# Fitting a helical minibinder to Acb1

The site on Acb1, an anti-CBASS protein from a phage of the unclassified Caudoviricetes, mixes aromatic rings with small polar groups and basic side chains. A binder has to cover the greasy parts without stranding polar groups that would otherwise bond to water. Here a 77-residue minibinder attempts this, mainly with its first helix. All structures and outcomes below are computed, and none has been tested experimentally.

Target: MSKFTAALLSEDDCISGHITLCFCDAEKAGKFSTFAGKGVAHIVDVQYWERVDLTVLIVDCKLANERYEYYKSLGYTYDYEFIPHISLGKGDLTKENQHLKGDRIVVGSEYARIY

Starting binder: QQEPALSKAELDLLLQAMYDLNPPYLERNGPGAFERLAADDPELARLMQMVRDGTITPAQFDEFEEAMDEAIRRAEQ

The predicted pose of the binder on its target:
Amino acid sequence: MSKFTAALLSEDDCISGHITLCFCDAEKAGKFSTFAGKGVAHIVDVQYWERVDLTVLIVDCKLANERYEYYKSLGYTYDYEFIPHISLGKGDLTKENQHLKGDRIVVGSEYARIY
Amino acid sequence: QQEPALSKAELDLLLQAMYDLNPPYLERNGPGAFERLAADDPELARLMQMVRDGTITPAQFDEFEEAMDEAIRRAEQ
Repeated sequence: MSKFTAALLSEDDCISGHITLCFCDAEKAGKFSTFAGKGVAHIVDVQYWERVDLTVLIVDCKLANERYEYYKSLGYTYDYEFIPHISLGKGDLTKENQHLKGDRIVVGSEYARIY
Repeated sequence: QQEPALSKAELDLLLQAMYDLNPPYLERNGPGAFERLAADDPELARLMQMVRDGTITPAQFDEFEEAMDEAIRRAEQ
């Protein structure tokens, strides 16, 4: 099944990854515009999500919230709560990454793609 | 302890992670590449249908990932 996704890339030297803004069936993809600007993501927590076996950085990011609402206003529906985050990878990596809590990183280079 | 099906949020996270692990295959073969692998792979097709139906459990998603990885490896040999 093909999926449409849009995301903000981390531009940090040490943290690679992205903040997903939408992820929906590609058949629902319509018109959109990506934003070329940058924002700051504040890392507020480091969590292990056991059911999916992922360690994530929970972020507070005004740009991500604004871009999520943009895609939502176009009908790229999100049937669950938007929790902006950056996935670090599979497994419980929380002990190794607790020092990231409180850090800020630059995000931007918004991209959209179909898988 | 019964293992419930993945929620929509959980499934989306796992699909995103799987697509991030296989970007070269997706880039070379384009949208729908995983579906085309399933065309001749009944085990992968059954697991993929559970993904579409939203009935797949975490353990079954592990099986799906393994089946997909093997199918990709075969296709790229």

Each mutant is compared with the reference, the best design up to that point, and its substitutions are kept only if it becomes the new reference.

## Charges along the interface

Changing Glu10 to Asp in the binder's first helix makes predicted binding far weaker. Asp retains the salt bridge to target Arg51 and the contact with target Val52, but the backbone hydrogen bonds from binder Pro4 and Ala5 to Arg51 vanish, as does binder Pro58's contact. The shorter acid probably holds the arginine where these partners cannot reach it.

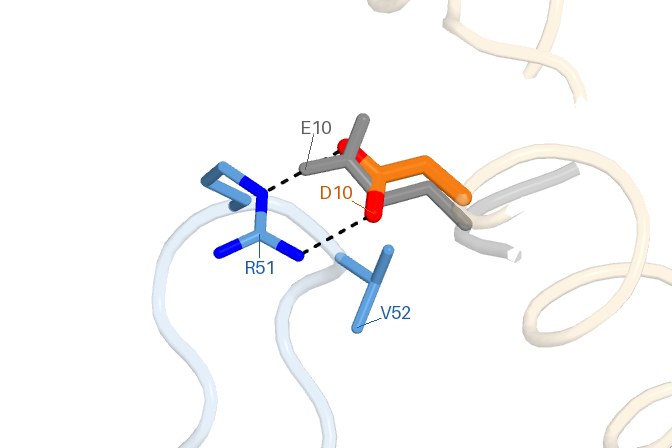
Glu10 to Asp beside target Arg51 and Val52, with the old side chain gray, the new one orange and target residues blue. In every panel, a dashed line is a polar contact in that particular model; only those that persist from model to model count as bonds in the text.

Pro23 to Glu, farther along that helix, scores above the reference and replaces it. The proline has no lasting contact, whereas glutamate forms a salt bridge with target Arg113. That pairing is the likely benefit, though removing a proline may also suit the helix.

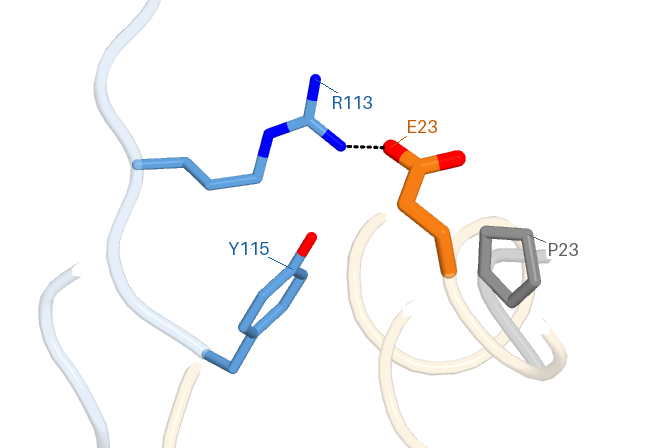
Pro23 to Glu with target Arg113 and Tyr115.

Glu35 to Asp, in the second helix, leaves the ranking essentially unchanged. Either acid rests against target Met1 and hydrogen-bonds to its backbone, so length seems to matter little here.

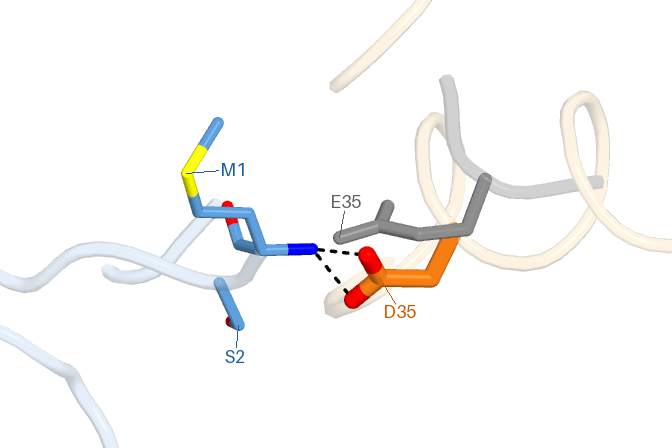
Glu35 to Asp with target Met1 and Ser2.

## The nonpolar patches and the N-terminal loop

The mutant combining Ala9 to Lys, Leu13 to Gln and Pro58 to Ala ranks lower. Lys9 and Gln13 still meet target Tyr80 and Trp49 respectively, while Ala58 loses touch with target Arg51. Polar groups on an aromatic patch could be costly, as could the lost contact, and the effects cannot be separated.

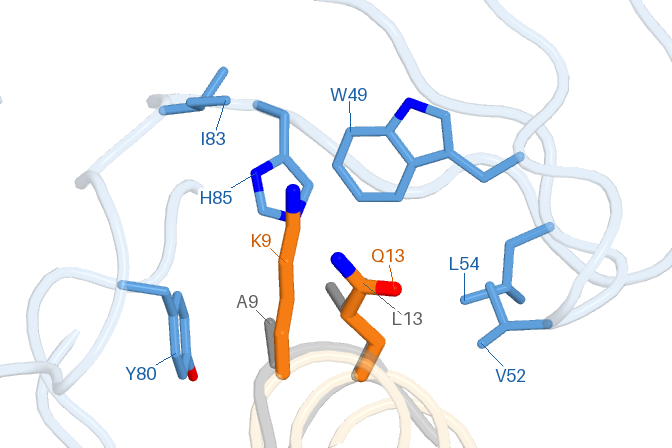
Leu13 to Gln and Ala9 to Lys near target Trp49, Tyr80 and His85.

Ala9 to Phe scores level with the reference. The ring reaches target Trp49 as well as Tyr80, but the extra coverage brings no evident reward.

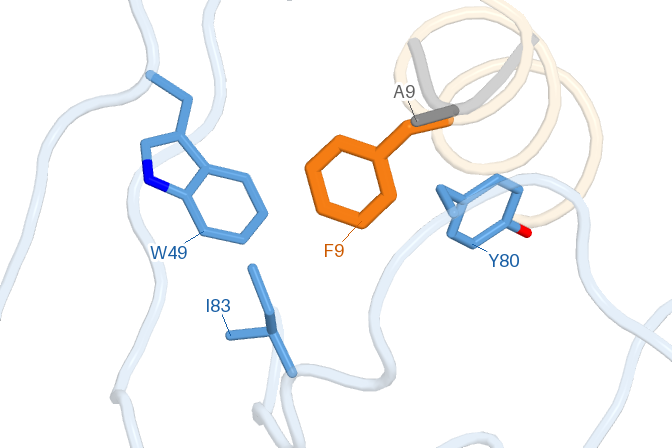
Ala9 to Phe with target Trp49, Tyr80 and Ile83.

Leu6 to Ile, in the N-terminal loop, is strongly disfavored by the calculation. Leucine only grazes target Arg51, and isoleucine makes no steady contact. More tellingly, binder Pro4 and Ala5 again lose their backbone hydrogen bonds to Arg51, despite gains elsewhere. Branching next to the backbone may reshape the loop.

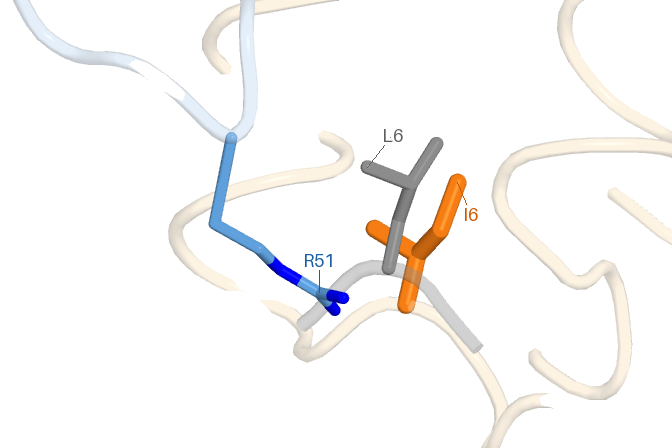
Leu6 to Ile near target Arg51.

Met48 to Phe, in the third helix, ranks about the same. It gives up contact with target Met1 while binder Asp20 gains a hydrogen bond to target Tyr115, so the methionine contact is either minor or compensated.

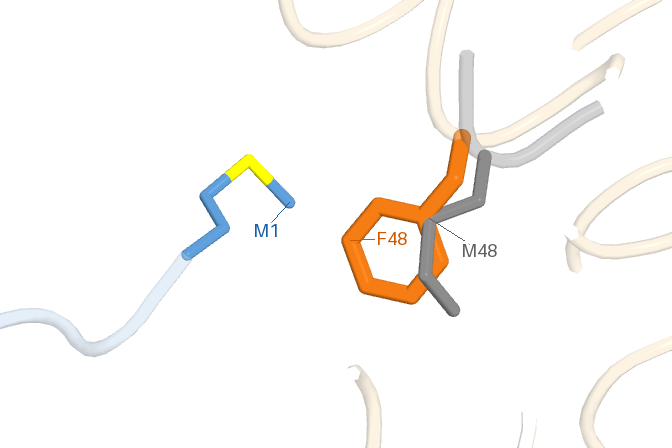
Met48 to Phe near target Met1.

With Ala5 to Met, predicted binding hardly changes. This loop residue bonds to target Arg51 through its backbone, which methionine does just as well.

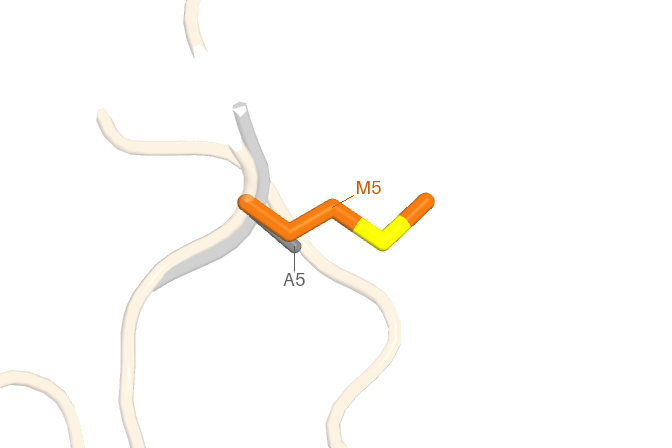
Ala5 to Met, with no target residue close enough to be drawn.

## The first helix across the target's strands

Together, Leu6 to Asn, Asp12 to Tyr and Tyr19 to Asp score far below the reference. The binder can no longer be placed reliably, so the new contacts are unknown. In the reference, Asp12 lies against target Phe23 and hydrogen-bonds to target Tyr80, while Tyr19 covers target Lys3, Phe23 and Tyr115 and bonds to the backbone of target Met1. Disturbing either, or the loop, could be responsible.

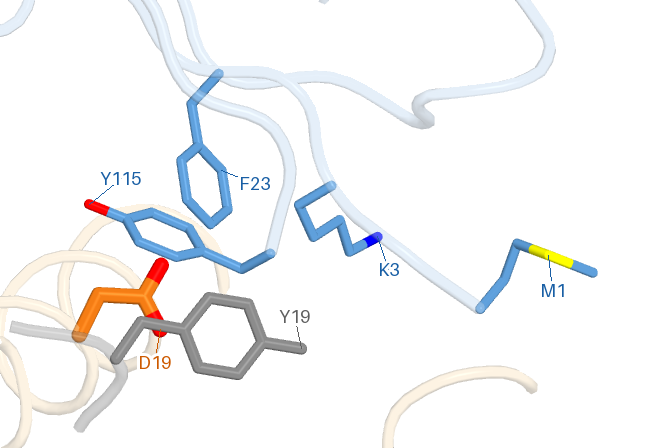
Tyr19 to Asp with target Met1, Lys3, Phe23 and Tyr115.

Tyr19 to Ala alone is neither favored nor disfavored. Of the tyrosine's contacts, only that with target Tyr115 survives. A residue can evidently look well connected yet contribute little, and losing this ring seems insufficient to explain the preceding result.

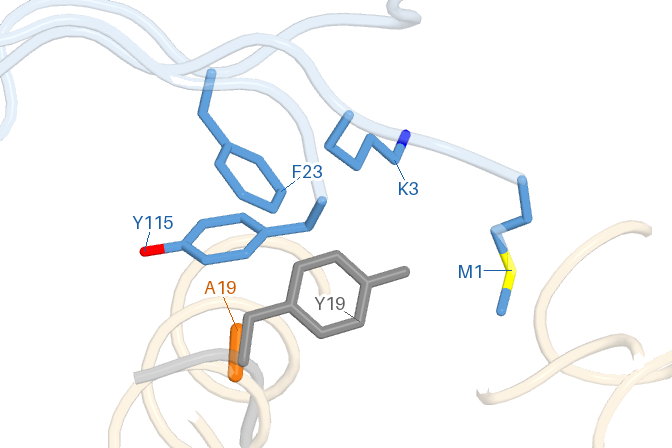
Tyr19 to Ala with target Met1, Lys3, Phe23 and Tyr115.

Gln16 to Glu also ranks alongside the reference. It preserves the contacts with target Thr20 and Phe23, including the hydrogen bond to Thr20, and adds a bond to target His18. The cost of taking a charge out of water may offset this.

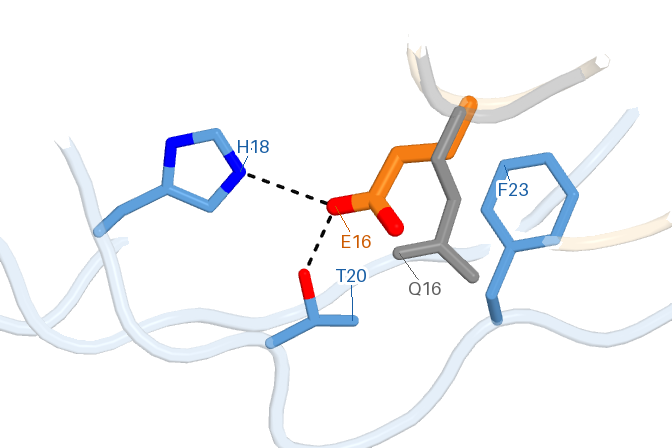
Gln16 to Glu with target His18, Thr20 and Phe23.

Glu10 to Met ranks much lower. Methionine still leans on target Arg51, but the salt bridge, the contact with target Val52 and the loop's backbone bonds to Arg51 all disappear. Since Asp also fares badly, this position appears to need both glutamate's charge and its reach.

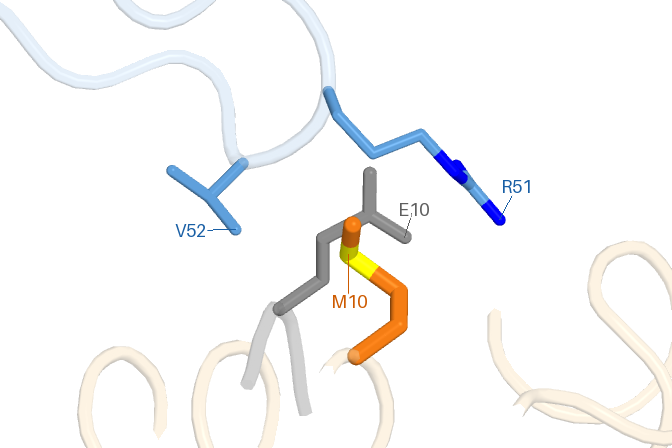
Glu10 to Met with target Arg51 and Val52.

The combination of Gln16 to Asp, Ala17 to Glu and Glu35 to Asp is favored by the calculation, and all three enter the reference. Asp16 hydrogen-bonds to target His18 as well as Thr20. Where Ala17 made no stable contact, Glu17 lies against target Leu54 and bonds to target Ser87. Asp35 keeps its hold on target Met1. Glu17 is a plausible contributor, since Asp35 and an acid at 16 are each neutral alone, but no mutant isolates it.

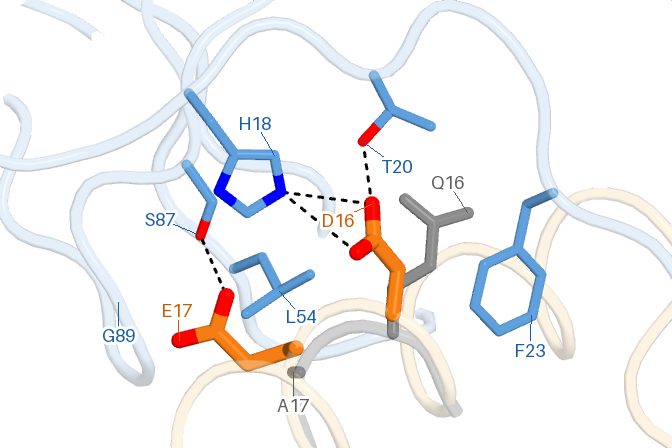
Gln16 to Asp and Ala17 to Glu with target His18, Thr20, Leu54 and Ser87.

## The loop and the first helix's contact face

Leu6 to Phe, Lys8 to Ser and Tyr19 to His together leave predicted binding about where it was. Phe6 settles against target Arg51. Ser8 hydrogen-bonds to target Asp79, giving up the lysine's contact with target Tyr80 and its proximity to the like charge of target Lys3. His19 retains only target Tyr115. Gains and losses may cancel, but leucine is apparently not obligatory at position 6.

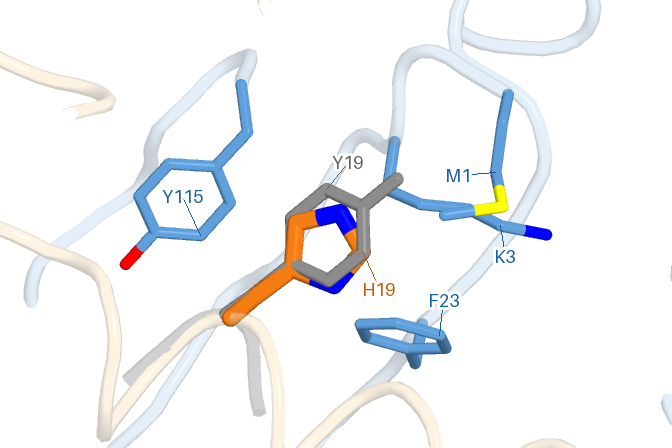
Tyr19 to His with target Met1, Lys3, Phe23 and Tyr115.

A mutant carrying Glu3 to Tyr, Leu14 to Ile and Asp16 to Tyr scores far lower. Tyr3 loses a faint contact with target Arg51, and Ile14 stays on target Val52. Tyr16 trades the hydrogen bond to target Thr20 for one to target Tyr111 and spreads onto target Thr5 and His18, while binder Glu17 leaves target Leu54. The bulky ring may displace the helix, though it cannot be blamed alone.

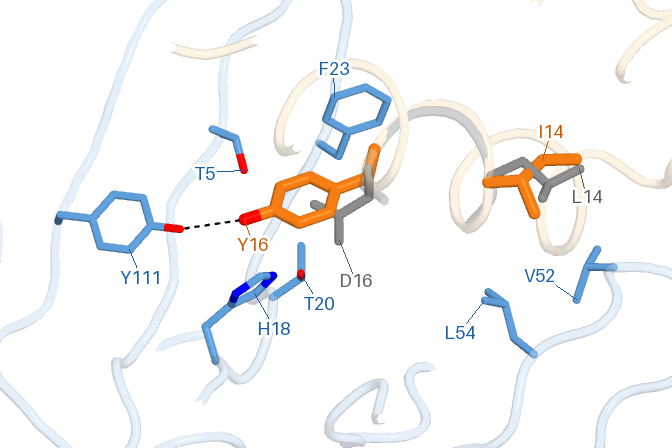
Asp16 to Tyr and Leu14 to Ile near target His18, Thr20, Val52 and Tyr111.

Asp16 to Leu gives weaker predicted binding. Leucine covers target Thr20 and Phe23 but cannot hydrogen-bond to target His18 or Thr20, and the salt bridge from binder Glu23 to target Arg113 is lost too. Although binder Asp20 picks up hydrogen bonds, this spot seems to prefer a polar group.

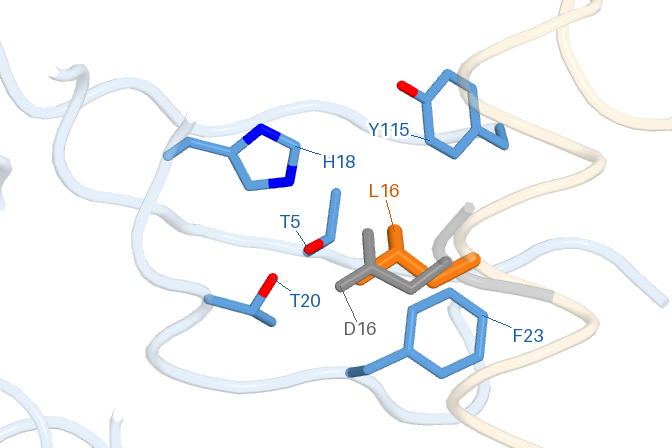
Asp16 to Leu with target His18, Thr20 and Phe23.

Leu26 to Met ranks no higher or lower. Both nonpolar side chains lie against target Tyr115, and a new salt bridge from binder Asp20 to target Arg113 brings no net gain.

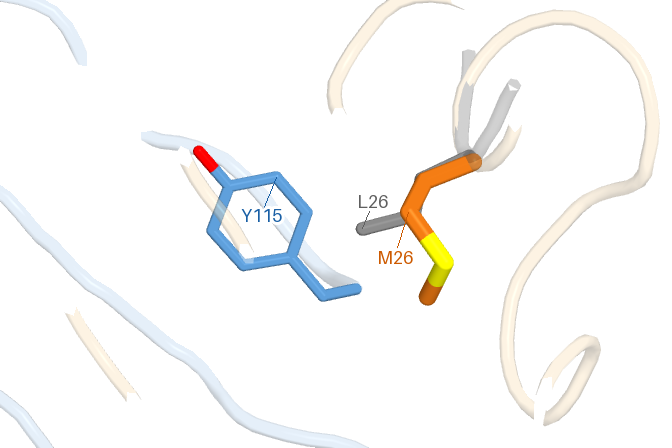
Leu26 to Met with target Tyr115.

Glu3 to Trp, Leu13 to Val and Leu14 to Phe are heavily disfavored as a set. Trp3, like the glutamate, only skims target Arg51. Val13 keeps target Trp49 but exchanges His85 for Val52, which Phe14 also touches. These modest changes do not explain so large a drop, although poorer fit or valine's low helix propensity might contribute.

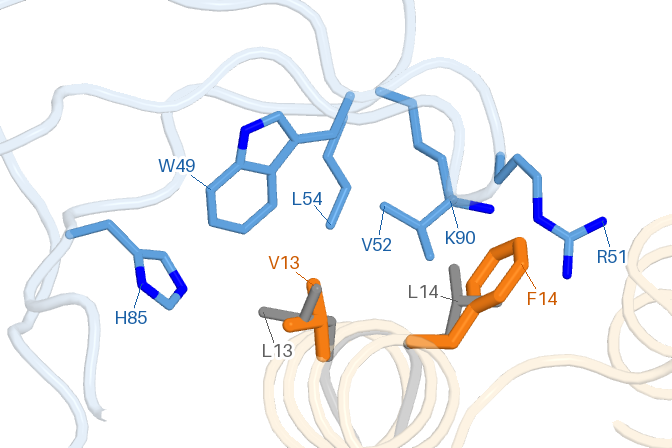
Leu13 to Val and Leu14 to Phe near target Trp49, Val52 and His85.

Glu3 to Phe scores much like the reference. Its contact with target Arg51 remains marginal, while binder Pro4 draws against that arginine. Position 3 thus tolerates a ring, suggesting that the losses with Tyr3 and Trp3 come from their accompanying substitutions.

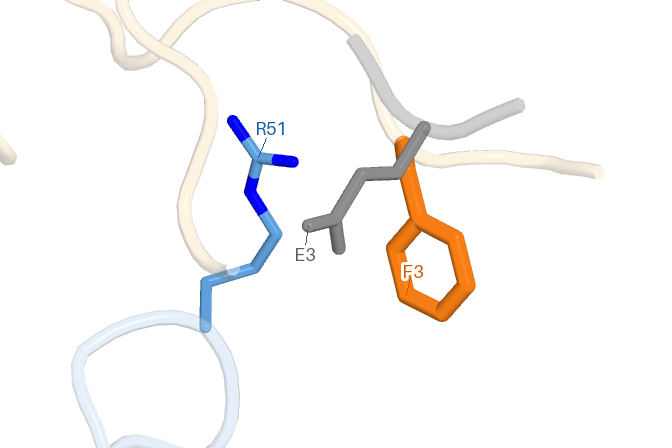
Glu3 to Phe near target Arg51.

## What the site asks of a binder

The best design carries Gln16 to Asp, Ala17 to Glu, Pro23 to Glu and Glu35 to Asp. It ranks far higher than the starting binder, and its interface is predicted with confidence.

Final binder: QQEPALSKAELDLLLDEMYDLNEPYLERNGPGAFDRLAADDPELARLMQMVRDGTITPAQFDEFEEAMDEAIRRAEQ

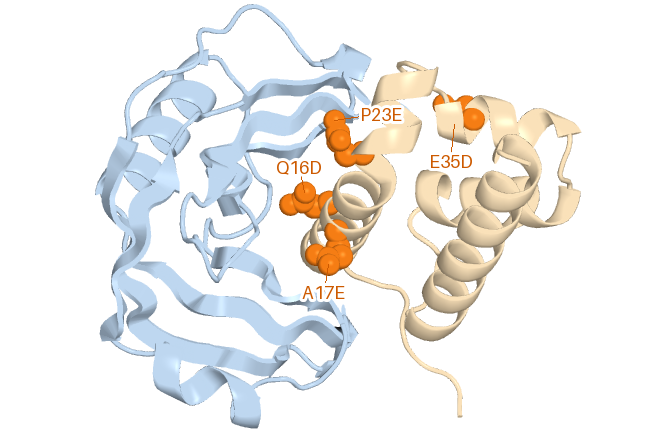
The final complex, with the target pale blue, the binder pale orange and side chains that differ from the start as orange spheres.

The predictions favor a helix with acids placed against the target's basic and polar groups. Glutamate at binder position 10 pairs with target Arg51, supported by the backbone of binder residues 4 and 5, and another at 23 pairs with target Arg113. Position 16 suits a modestly sized hydrogen-bonding side chain facing target His18 and Thr20, with Glu17 beside it reaching target Ser87. Binder Asp12 at target Tyr80, and the binder's leucines 13 and 14 over target Trp49 and Val52, seem worth keeping, though they are only changed in combinations.

Binder positions 3, 5, 9, 19, 26, 35 and 48 tolerate at least some change without gain. The calculation argues against shortening or neutralizing Glu10, placing isoleucine at 6, or putting leucine and probably bulky rings at 16. Above all, every mutant seen to lose the loop's backbone bonds to target Arg51 has far weaker predicted binding.